Researcher: The target is a DUF2958 domain-containing protein from Streptomyces.

Target sequence: MTTRPTVGGSRFPETNREIRGHDFYPPEGILSQIPPLYATEDVPLLDTEVHLHYFAGGMDWYVAELDPESGLAFGWACITDGEWGYFTLPEIEELRIQGLFVIERDLSFGKKRAGDIIRIASTVAPRK

Starting minibinder: MTLREQAEAIWEKYGDDLAIFLNRYDAFYRSLNDDEAEEAVEILKEIMEKNGIDFDIVKESFSR

Predicted complex (target, then binder):
């Protein structure tokens, strides 16, 4: 039985919801379409689809695979340098950049091929 | 509403909590074209200075 991150769900309470002003976790319709971890491991990185975009300032996180029970994601992340790798959504949700700014979910983001995103296409690292 | 009126309305609504104000102002800022964004930064400086808050703590966050 799988528990999923949801808006206001008890599994992943939000730390910064009030400051953010919107829900960090996507609605069920989006969440249910994201492949589980390793489901796209045979897809070349630039051909894999990314389903979520989180950002703050010049930092970006794009999610390709997600385990909804743990919140562990595989995707492309750029804090200082962009690379493919693993991160958890709860850890991103609680970040406070310079003690002031929170990470936002890109509410207008639609699923797209990773290679169609210029920042991702210009940076390639092996999957670990 | 003018850009200034919009900016001041955000302060009026959220100014009791600096973190909330700044995150909402950032969302407003990102909705603006480059000329409007430049003006919005100047207004932000004025609002923060009037209220005893050092703009330098956020100037990197409001640059393009």
């Amino acid at each position: 039985m799988t528990t999923r991150p949801t808006v206001g769900g008890s599994r992943f309470p939000e730390t910064n919801r009030e400051i953010r002003g919107h829900d960090f976790y996507p609605p069920e319709g989006i969440l249910s379409q994201i492949p589980p971890l390793y489901a796209t491991e045979d897809v070349p990185l630039l051909d894999t689809e990314v389903h979520l975009h989180y950002f703050a300032g010049g930092m970006d996180w794009y999610v390709a695979e997600l385990d909804p029970e743990s919140g562990l994601a595989f995707g492309w992340a750029c804090i200082t340098d962009g690379e493919w790798g693993y991160f958890t959504l709860p850890e991103i949700e609680e970040l406070r950049i310079q003690g002031l700014f929170v990470i936002e979910r890109d509410l207008s983001f639609g699923k797209k091929r990773a290679g169609d995103i210029i920042r991702i296409a210009s940076t390639v690292a092996p999957r670990k | 509403m003018t850009l200034r009126e919009q900016a001041e309305a955000i302060w009026e609504k959220y100014g009791d909590d600096l973190a909330i104000f700044l995150n909402r102002y950032d969302a407003f800022y990102r909705s603006l074209n480059d000329d409007e964004a430049e003006e919005a930064v100047e207004i932000l400086k004025e609002i923060m200075e009037k209220n005893g808050i050092d703009f330098d703590i956020v100037k990197e966050s409001f640059s393009r």

Modeller: Every structure here is computed rather than measured, as is every verdict on whether a change strengthens, weakens or maintains binding.

Researcher: The first mutant is N23Q. Asn23, in the binder's second helix, packs against target Ile19 and Phe101 and hydrogen-bonds to the backbone of target Leu100 and Val102. What happens?

Modeller: Predicted affinity is lower, and the mutant has no reliable placement on the target. Glutamine keeps the amide but adds a carbon, which probably puts it out of register with those backbone groups.

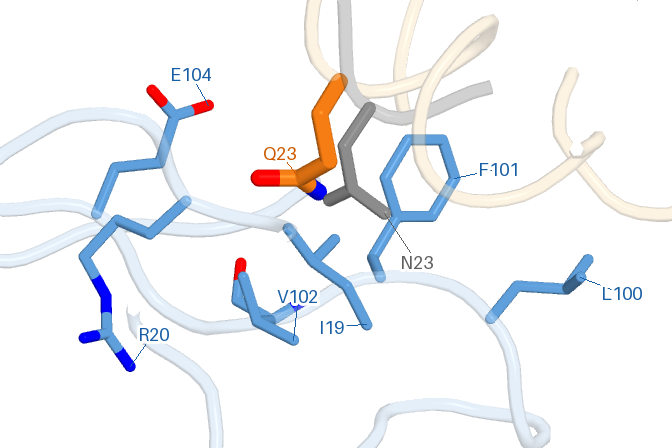
N23Q near target Ile19, Leu100, Phe101 and Val102, with the old side chain gray, the new one orange and target residues blue. The close-ups each come from a single predicted structure, whose polar contacts are dashed; the text follows the consensus of the predictions, so the two can differ.

Researcher: What about A19G+I57A+V58E? Binder Ala19 grazes target Ile19, Arg96 and Leu100. In the fourth helix, Ile57 grazes target Gln98 and Leu100, and Val58 rests on target Phe101.

Modeller: Predicted binding is sharply reduced, with no trustworthy pose. Glycine may loosen the helix, alanine removes hydrophobic bulk, and glutamate brings charge beside an aromatic ring. Any of these could be responsible.

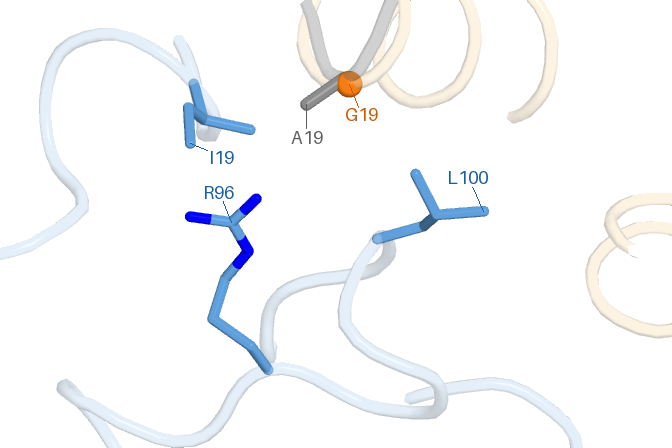
A19G, overlaid on the earlier pose, near target Ile19, Arg96 and Leu100.

Researcher: Next is R24K. The binder's Arg24 hydrogen-bonds to the backbone of target Glu18.

Modeller: It underperforms in silico, and its position on the target is uncertain. Lysine preserves the charge, so arginine's longer reach and multiple hydrogen-bond donors seem to matter.

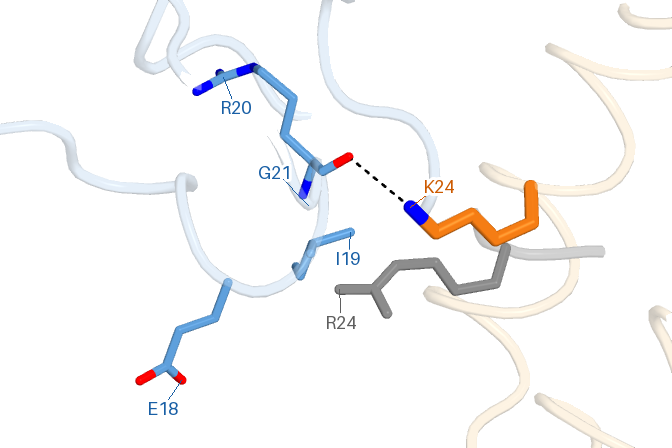
R24K beside target Glu18, Ile19 and Arg20.

Researcher: And L18K+V58A? Binder Leu18 brushes target Leu100, while Val58 sits against target Phe101.

Modeller: Predicted binding is essentially unchanged. Lys18 still brushes Leu100, Ala58 only skims Phe101, and binder Leu22 loses its packing on Leu100. These contacts look peripheral here. The starting design stays in place.

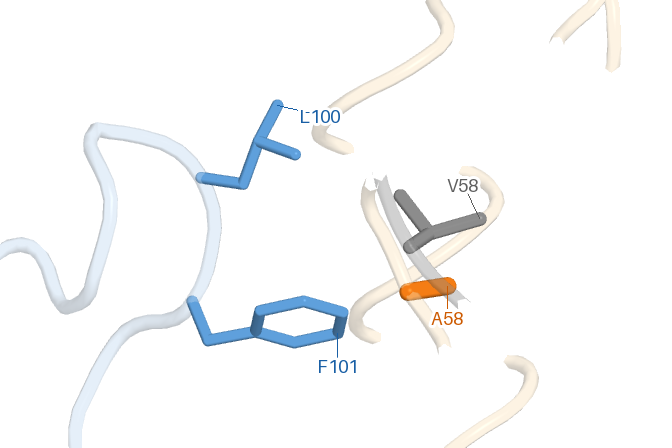
V58A near target Leu100 and Phe101.

Researcher: How does A27R fare? Ala27, on the binder's second helix, has no consistent contact with the target.

Modeller: Predicted affinity is higher, making this the best design so far. Arg27 forms a salt bridge with target Glu104 and a hydrogen bond to the backbone of target Arg20. Binder Asp26 gains packing on target Phe101, though binder Arg30 gives up its packing on target Phe55. Arginine's long, charged side chain likely reaches polar partners that alanine cannot.

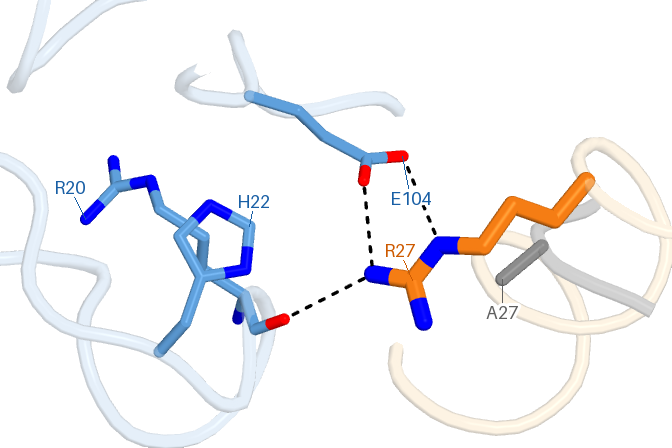
A27R with target Arg20, His22 and Glu104.

Researcher: With Arg27 carried forward, what does R24K do? Binder Arg24 now hydrogen-bonds to the backbone of target Ile19.

Modeller: The mutation is predicted to be very harmful, and no dependable pose emerges. In both backgrounds, positive charge alone appears insufficient to replace arginine's hold on this stretch of backbone.

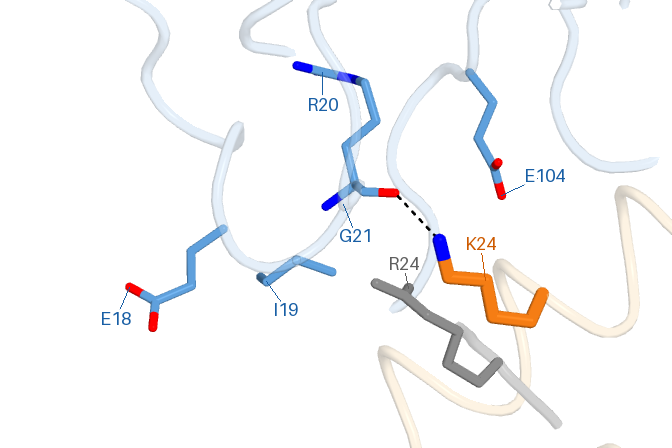
R24K near target Glu18, Ile19, Arg20 and Glu104.

Researcher: Then N23Y. Binder Asn23 still lies against target Ile19 and Phe101, bonding to the backbone of Leu100 and Val102.

Modeller: Predicted affinity is much lower, and the binding arrangement is unresolved. A tyrosine ring is probably too large for the spot and cannot reproduce the short amide's hydrogen bonds.

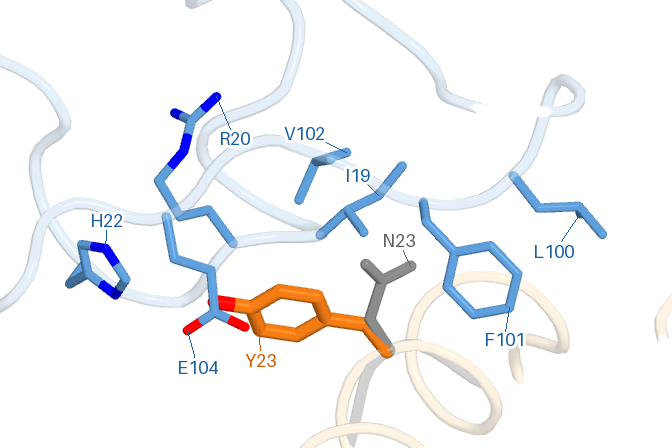
N23Y, overlaid on the earlier pose, among target Ile19, Leu100, Phe101 and Val102.

Researcher: Consider A19P+I20V+R27P. Binder Ala19 and Ile20 both pack against target Ile19, and Arg27 links target Arg20 and Glu104.

Modeller: This mutant underperforms badly in silico. Pro19 contacts target Leu100, Val20 only skims target Ile19, and Pro27 grazes target Phe55, without the salt bridge. Binder Asp26 and Arg30 gain hydrogen bonds to the backbone of target Gly57, but binder Ser61 loses one to target Gln98. Two prolines probably distort the helix, though their effect cannot be separated from the lost contacts.

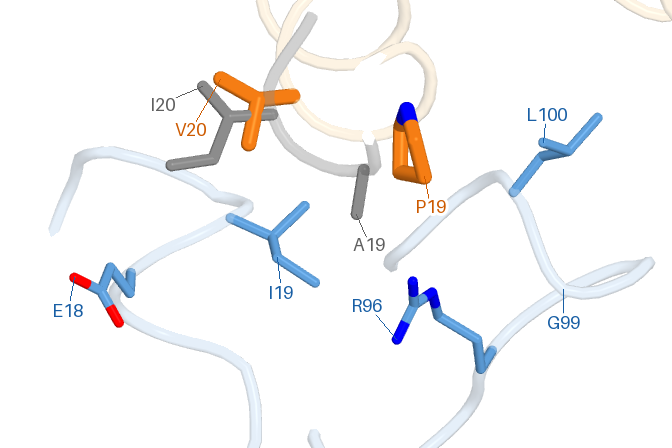
A19P and I20V near target Glu18, Ile19 and Leu100.

Researcher: What about F62M? Phe62, in the binder's terminal loop, leans on target Phe101.

Modeller: It is predicted to be harmless, without being a gain, so Phe62 stays. Met62 makes no persistent target contact, which suggests the aromatic pairing contributes little.

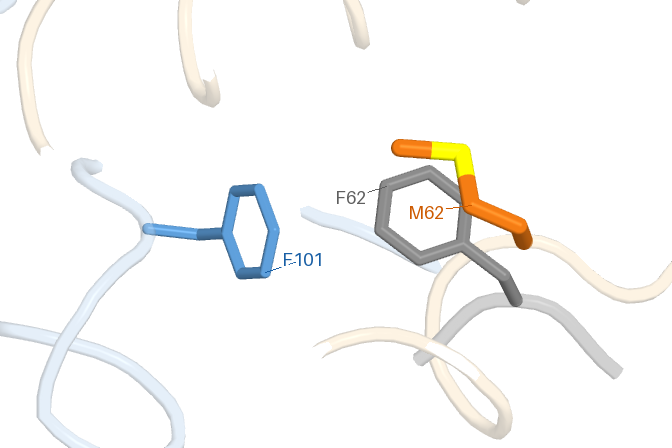
F62M near target Phe101.

Researcher: Next comes I20Y+N23I+S61Y. Binder Ile20 touches target Ile19, and Asn23 bonds to the backbone of target Leu100 and Val102. Ser61 hydrogen-bonds to target Gln98 and contacts Phe101.

Modeller: Predicted binding is greatly reduced, with no credible pose. Isoleucine's side chain cannot hydrogen-bond, and the two tyrosines may crowd the interface. Losing Asn23 is a plausible cause, given the single mutants there, but it is not isolated here.

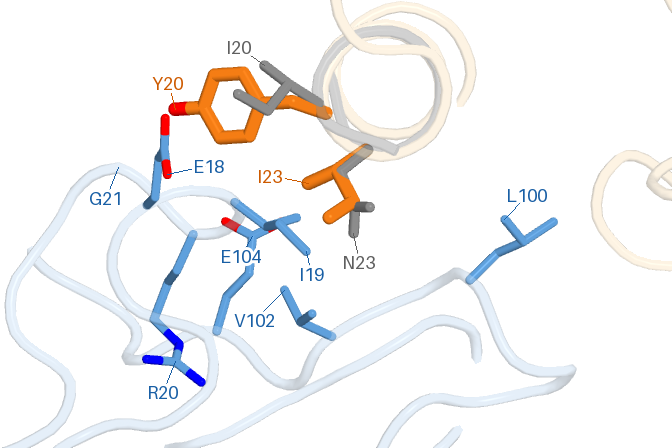
N23I and I20Y, overlaid on the earlier pose, near target Ile19, Leu100 and Val102.

Researcher: And R24Y+R27H? These binder arginines bond to the backbone of target Ile19 and Arg20 respectively, and Arg27 also pairs with Glu104.

Modeller: Predicted affinity falls steeply, and the mutant cannot be placed with confidence. Neither ring has arginine's flexible reach, and histidine is mostly neutral, so it is likely a poor partner for Glu104.

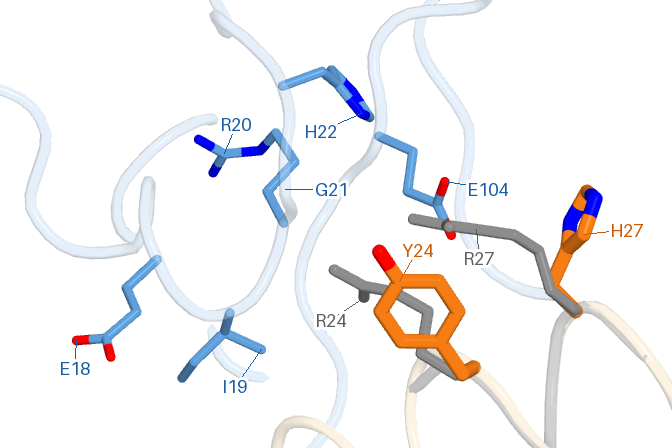
R24Y and R27H, overlaid on the earlier pose, near target Ile19, Arg20 and Glu104.

Researcher: How about N23P+R27K? Again, binder Asn23 holds the backbone of target Leu100 and Val102, while Arg27 engages target Arg20 and Glu104.

Modeller: The pair is predicted to be severely harmful and leaves the pose undetermined. Proline removes the side-chain amide and may kink the helix. Lysine could in principle keep the salt bridge, so this says little about Lys27 alone.

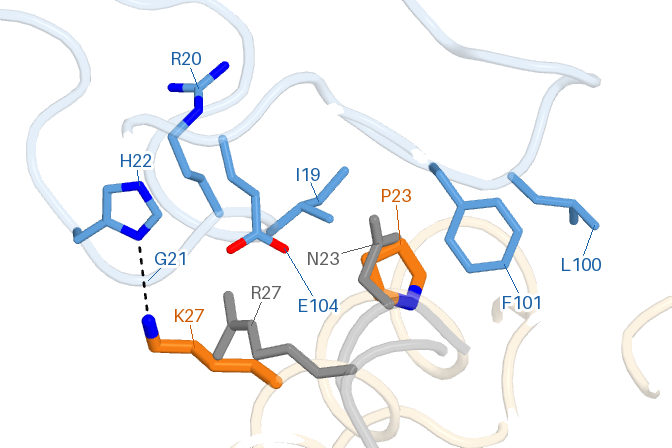
N23P and R27K near target Ile19, Arg20, Leu100 and Glu104.

Researcher: Now L22A+S61T. Binder Leu22 packs against target Leu100 and Phe101. Ser61 touches Phe101 too and hydrogen-bonds to target Gln98.

Modeller: Predicted binding is greatly improved, and this becomes the best design so far. Ala22 retains contact with Phe101, while binder Leu18 now packs against Leu100. Thr61 keeps both of serine's interactions. Less bulk at 22 may let the helix settle closer, and threonine adds a methyl while preserving the hydroxyl. The contacts change too little to explain such a gain, and neither mutation can be credited alone.

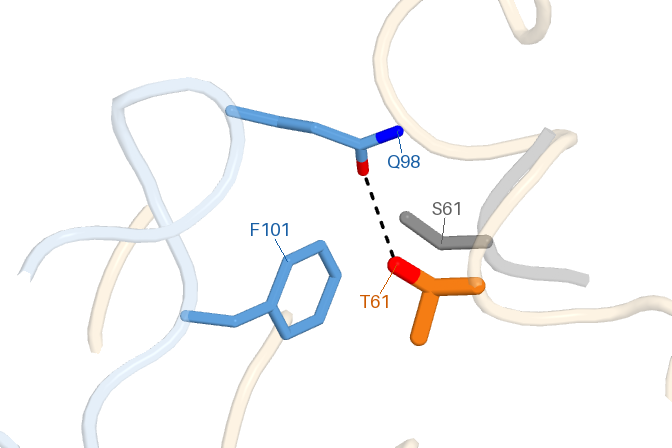
S61T beside target Gln98 and Phe101.

Researcher: On that background, what does Y29W+R30N+S63R do? Binder Tyr29 and Ser63 have no stable target contacts. Arg30 lies against target Phe55 and Gly57 and bonds to the Gly57 backbone.

Modeller: It outperforms the best design so far in silico and replaces it. Trp29 lies over target Gly57 and Gly58, Asn30 keeps the Phe55 contact and the backbone bond, and Arg63 just brushes Gly58. Binder Asp26 gains packing on target Ala56 and a backbone bond to Gly57, and Thr61 pairs its backbone with that of Gly58. Binder Ala19 loses its packing on target Ile19, and binder Glu60 its bond to target Gln98. Glycines leave backbone exposed, which plausibly suits a broad ring and short polar groups, though the three mutations share the credit.

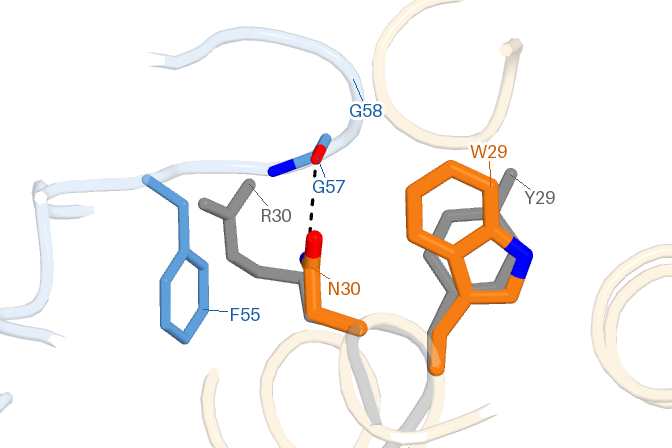
R30N and Y29W by target Phe55, Gly57 and Gly58, with the old binder overlaid on the new pose.

Researcher: From there, I57S+T61I? Binder Ile57 packs against target Leu100. Thr61 touches target Phe101, bonds to Gln98 through side chain and backbone, and pairs with the backbone of target Gly58.

Modeller: Predicted affinity is far lower, with no convincing pose. Serine gives up a hydrophobic contact, while isoleucine replaces threonine's hydroxyl with extra bulk. Each probably mismatches its surroundings.

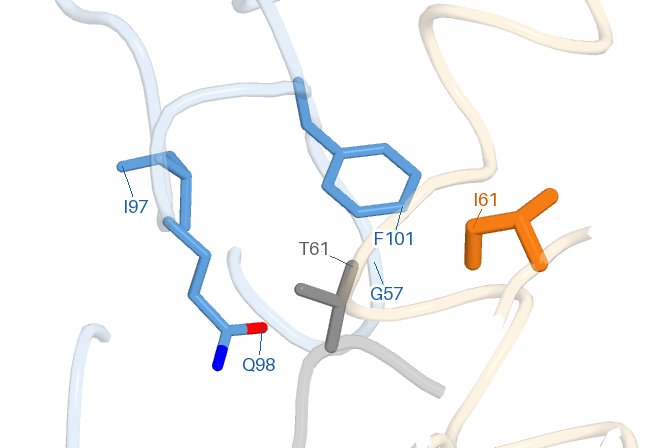
T61I, overlaid on the earlier pose, near target Gly57, Gln98 and Phe101.

Researcher: What of D26L+W29T+V58F? Binder Asp26 contacts target Ala56 and Phe101 and bonds to the backbone of target Gly57. Trp29 covers target Gly57 and Gly58, and binder Val58 touches Phe101.

Modeller: Predicted binding is strongly reduced. Leu26 and Phe58 both contact Phe101, but the Ala56 contact and the Gly57 bond from position 26 vanish, and Thr29 makes no lasting contact. Binder Leu18, Arg27 and Asn30 also lose packing on target Leu100, Glu104 and Phe55 respectively. Larger hydrophobic groups near Phe101 apparently cannot compensate for releasing the glycine loop.

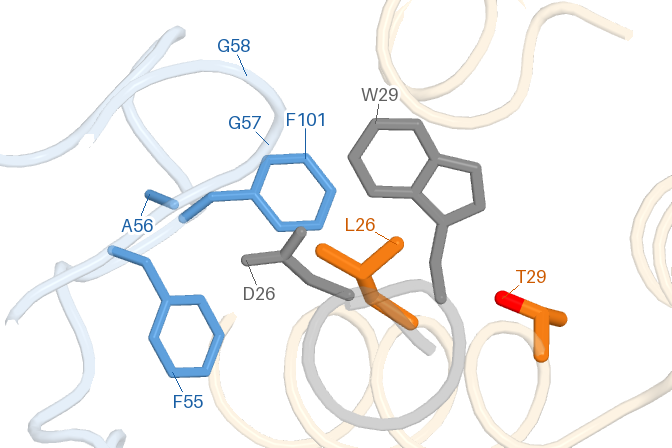
D26L and W29T near target Ala56, Gly57, Gly58 and Phe101.

Researcher: And R63K? Arg63, near the binder's end, only grazes target Gly58.

Modeller: Predicted affinity is about the same, so Arg63 is retained. Lys63 grazes Gly58 too, and packing on target Leu100 shifts from binder Leu18 to Ala22. This marginal position seems to accept either basic residue.

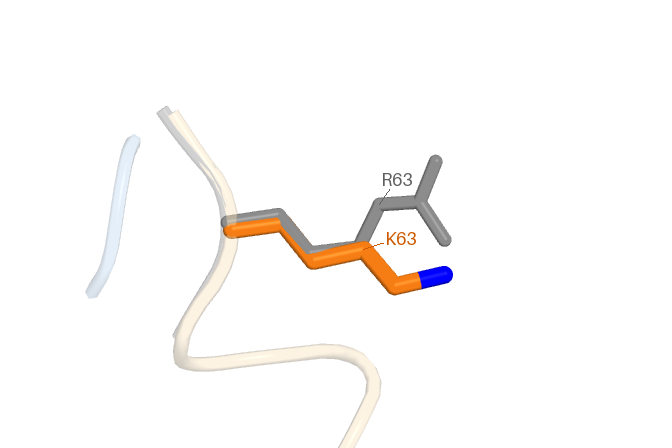
R63K, with no target residue close enough to be drawn.

Researcher: How does L18I+R24T compare? Binder Leu18 rests on target Leu100, and Arg24 bonds to the backbone of target Ile19.

Modeller: It underperforms by a wide margin in silico. Ile18 only brushes Leu100, Thr24 has no steady partner, and binder Asp26 sits near the like charge of target Glu104. Threonine is probably too short to replace arginine, consistent with the lysine results, though Ile18 may contribute.

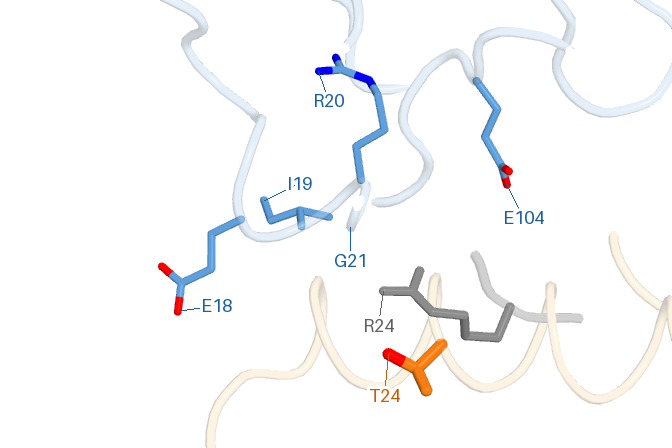
R24T near target Glu18, Ile19, Arg20 and Glu104.

Researcher: Then A19L+D26G. Binder Ala19 skims target Arg96 and Leu100, while Asp26 contacts target Ala56 and Phe101 and bonds to the Gly57 backbone.

Modeller: These mutations are predicted to be highly harmful together, and the pose is unreliable. Glycine removes Asp26's side chain and may weaken the helix, while leucine may not fit where alanine did.

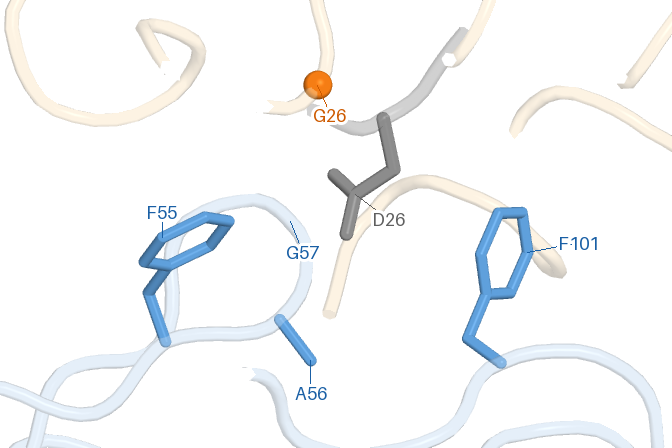
D26G, overlaid on the earlier pose, near target Ala56, Gly57 and Phe101.

Researcher: Which design is best overall?

Modeller: The one carrying L22A+A27R+Y29W+R30N+S61T+S63R. Its predicted affinity is much higher than the starting design's, and its interface is modelled with confidence.

Final sequence: MTLREQAEAIWEKYGDDLAIFANRYDRFWNSLNDDEAEEAVEILKEIMEKNGIDFDIVKETFRR

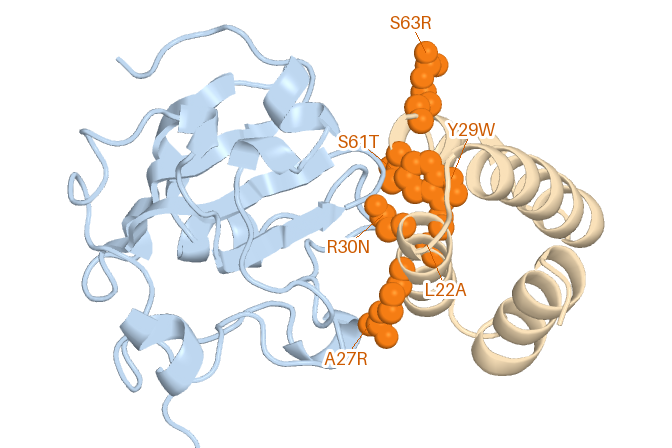
The final complex, with the target pale blue, the binder pale orange and side chains that differ from the start as orange spheres.

Researcher: What does this target want from a binder?

Modeller: The predictions favor hydrogen bonds to exposed target backbone, made mostly from the binder's second helix. Single mutations give the clearest support for Asn23, a short amide reaching target Leu100 and Val102, for Arg24, reaching target Ile19, and for Arg27, linking target Arg20 and Glu104.

Combined mutations suggest the rest. The target's Phe55 to Gly58 stretch suits a broad ring at binder position 29 and short polar residues at 26 and 30. Near target Phe101, the predictions favor alanine at 22 and threonine at 61, whose hydroxyl can bond to target Gln98. Hydrophobic residues at binder positions 18, 20 and 57 cover target Leu100 and Ile19, while 62 and 63 tolerate the similar residues tried.

They argue against replacing Asn23 or Arg24, even conservatively. With less certainty, they also disfavor proline or glycine in the second helix, and bulky or purely hydrophobic side chains in place of Asp26 or Thr61.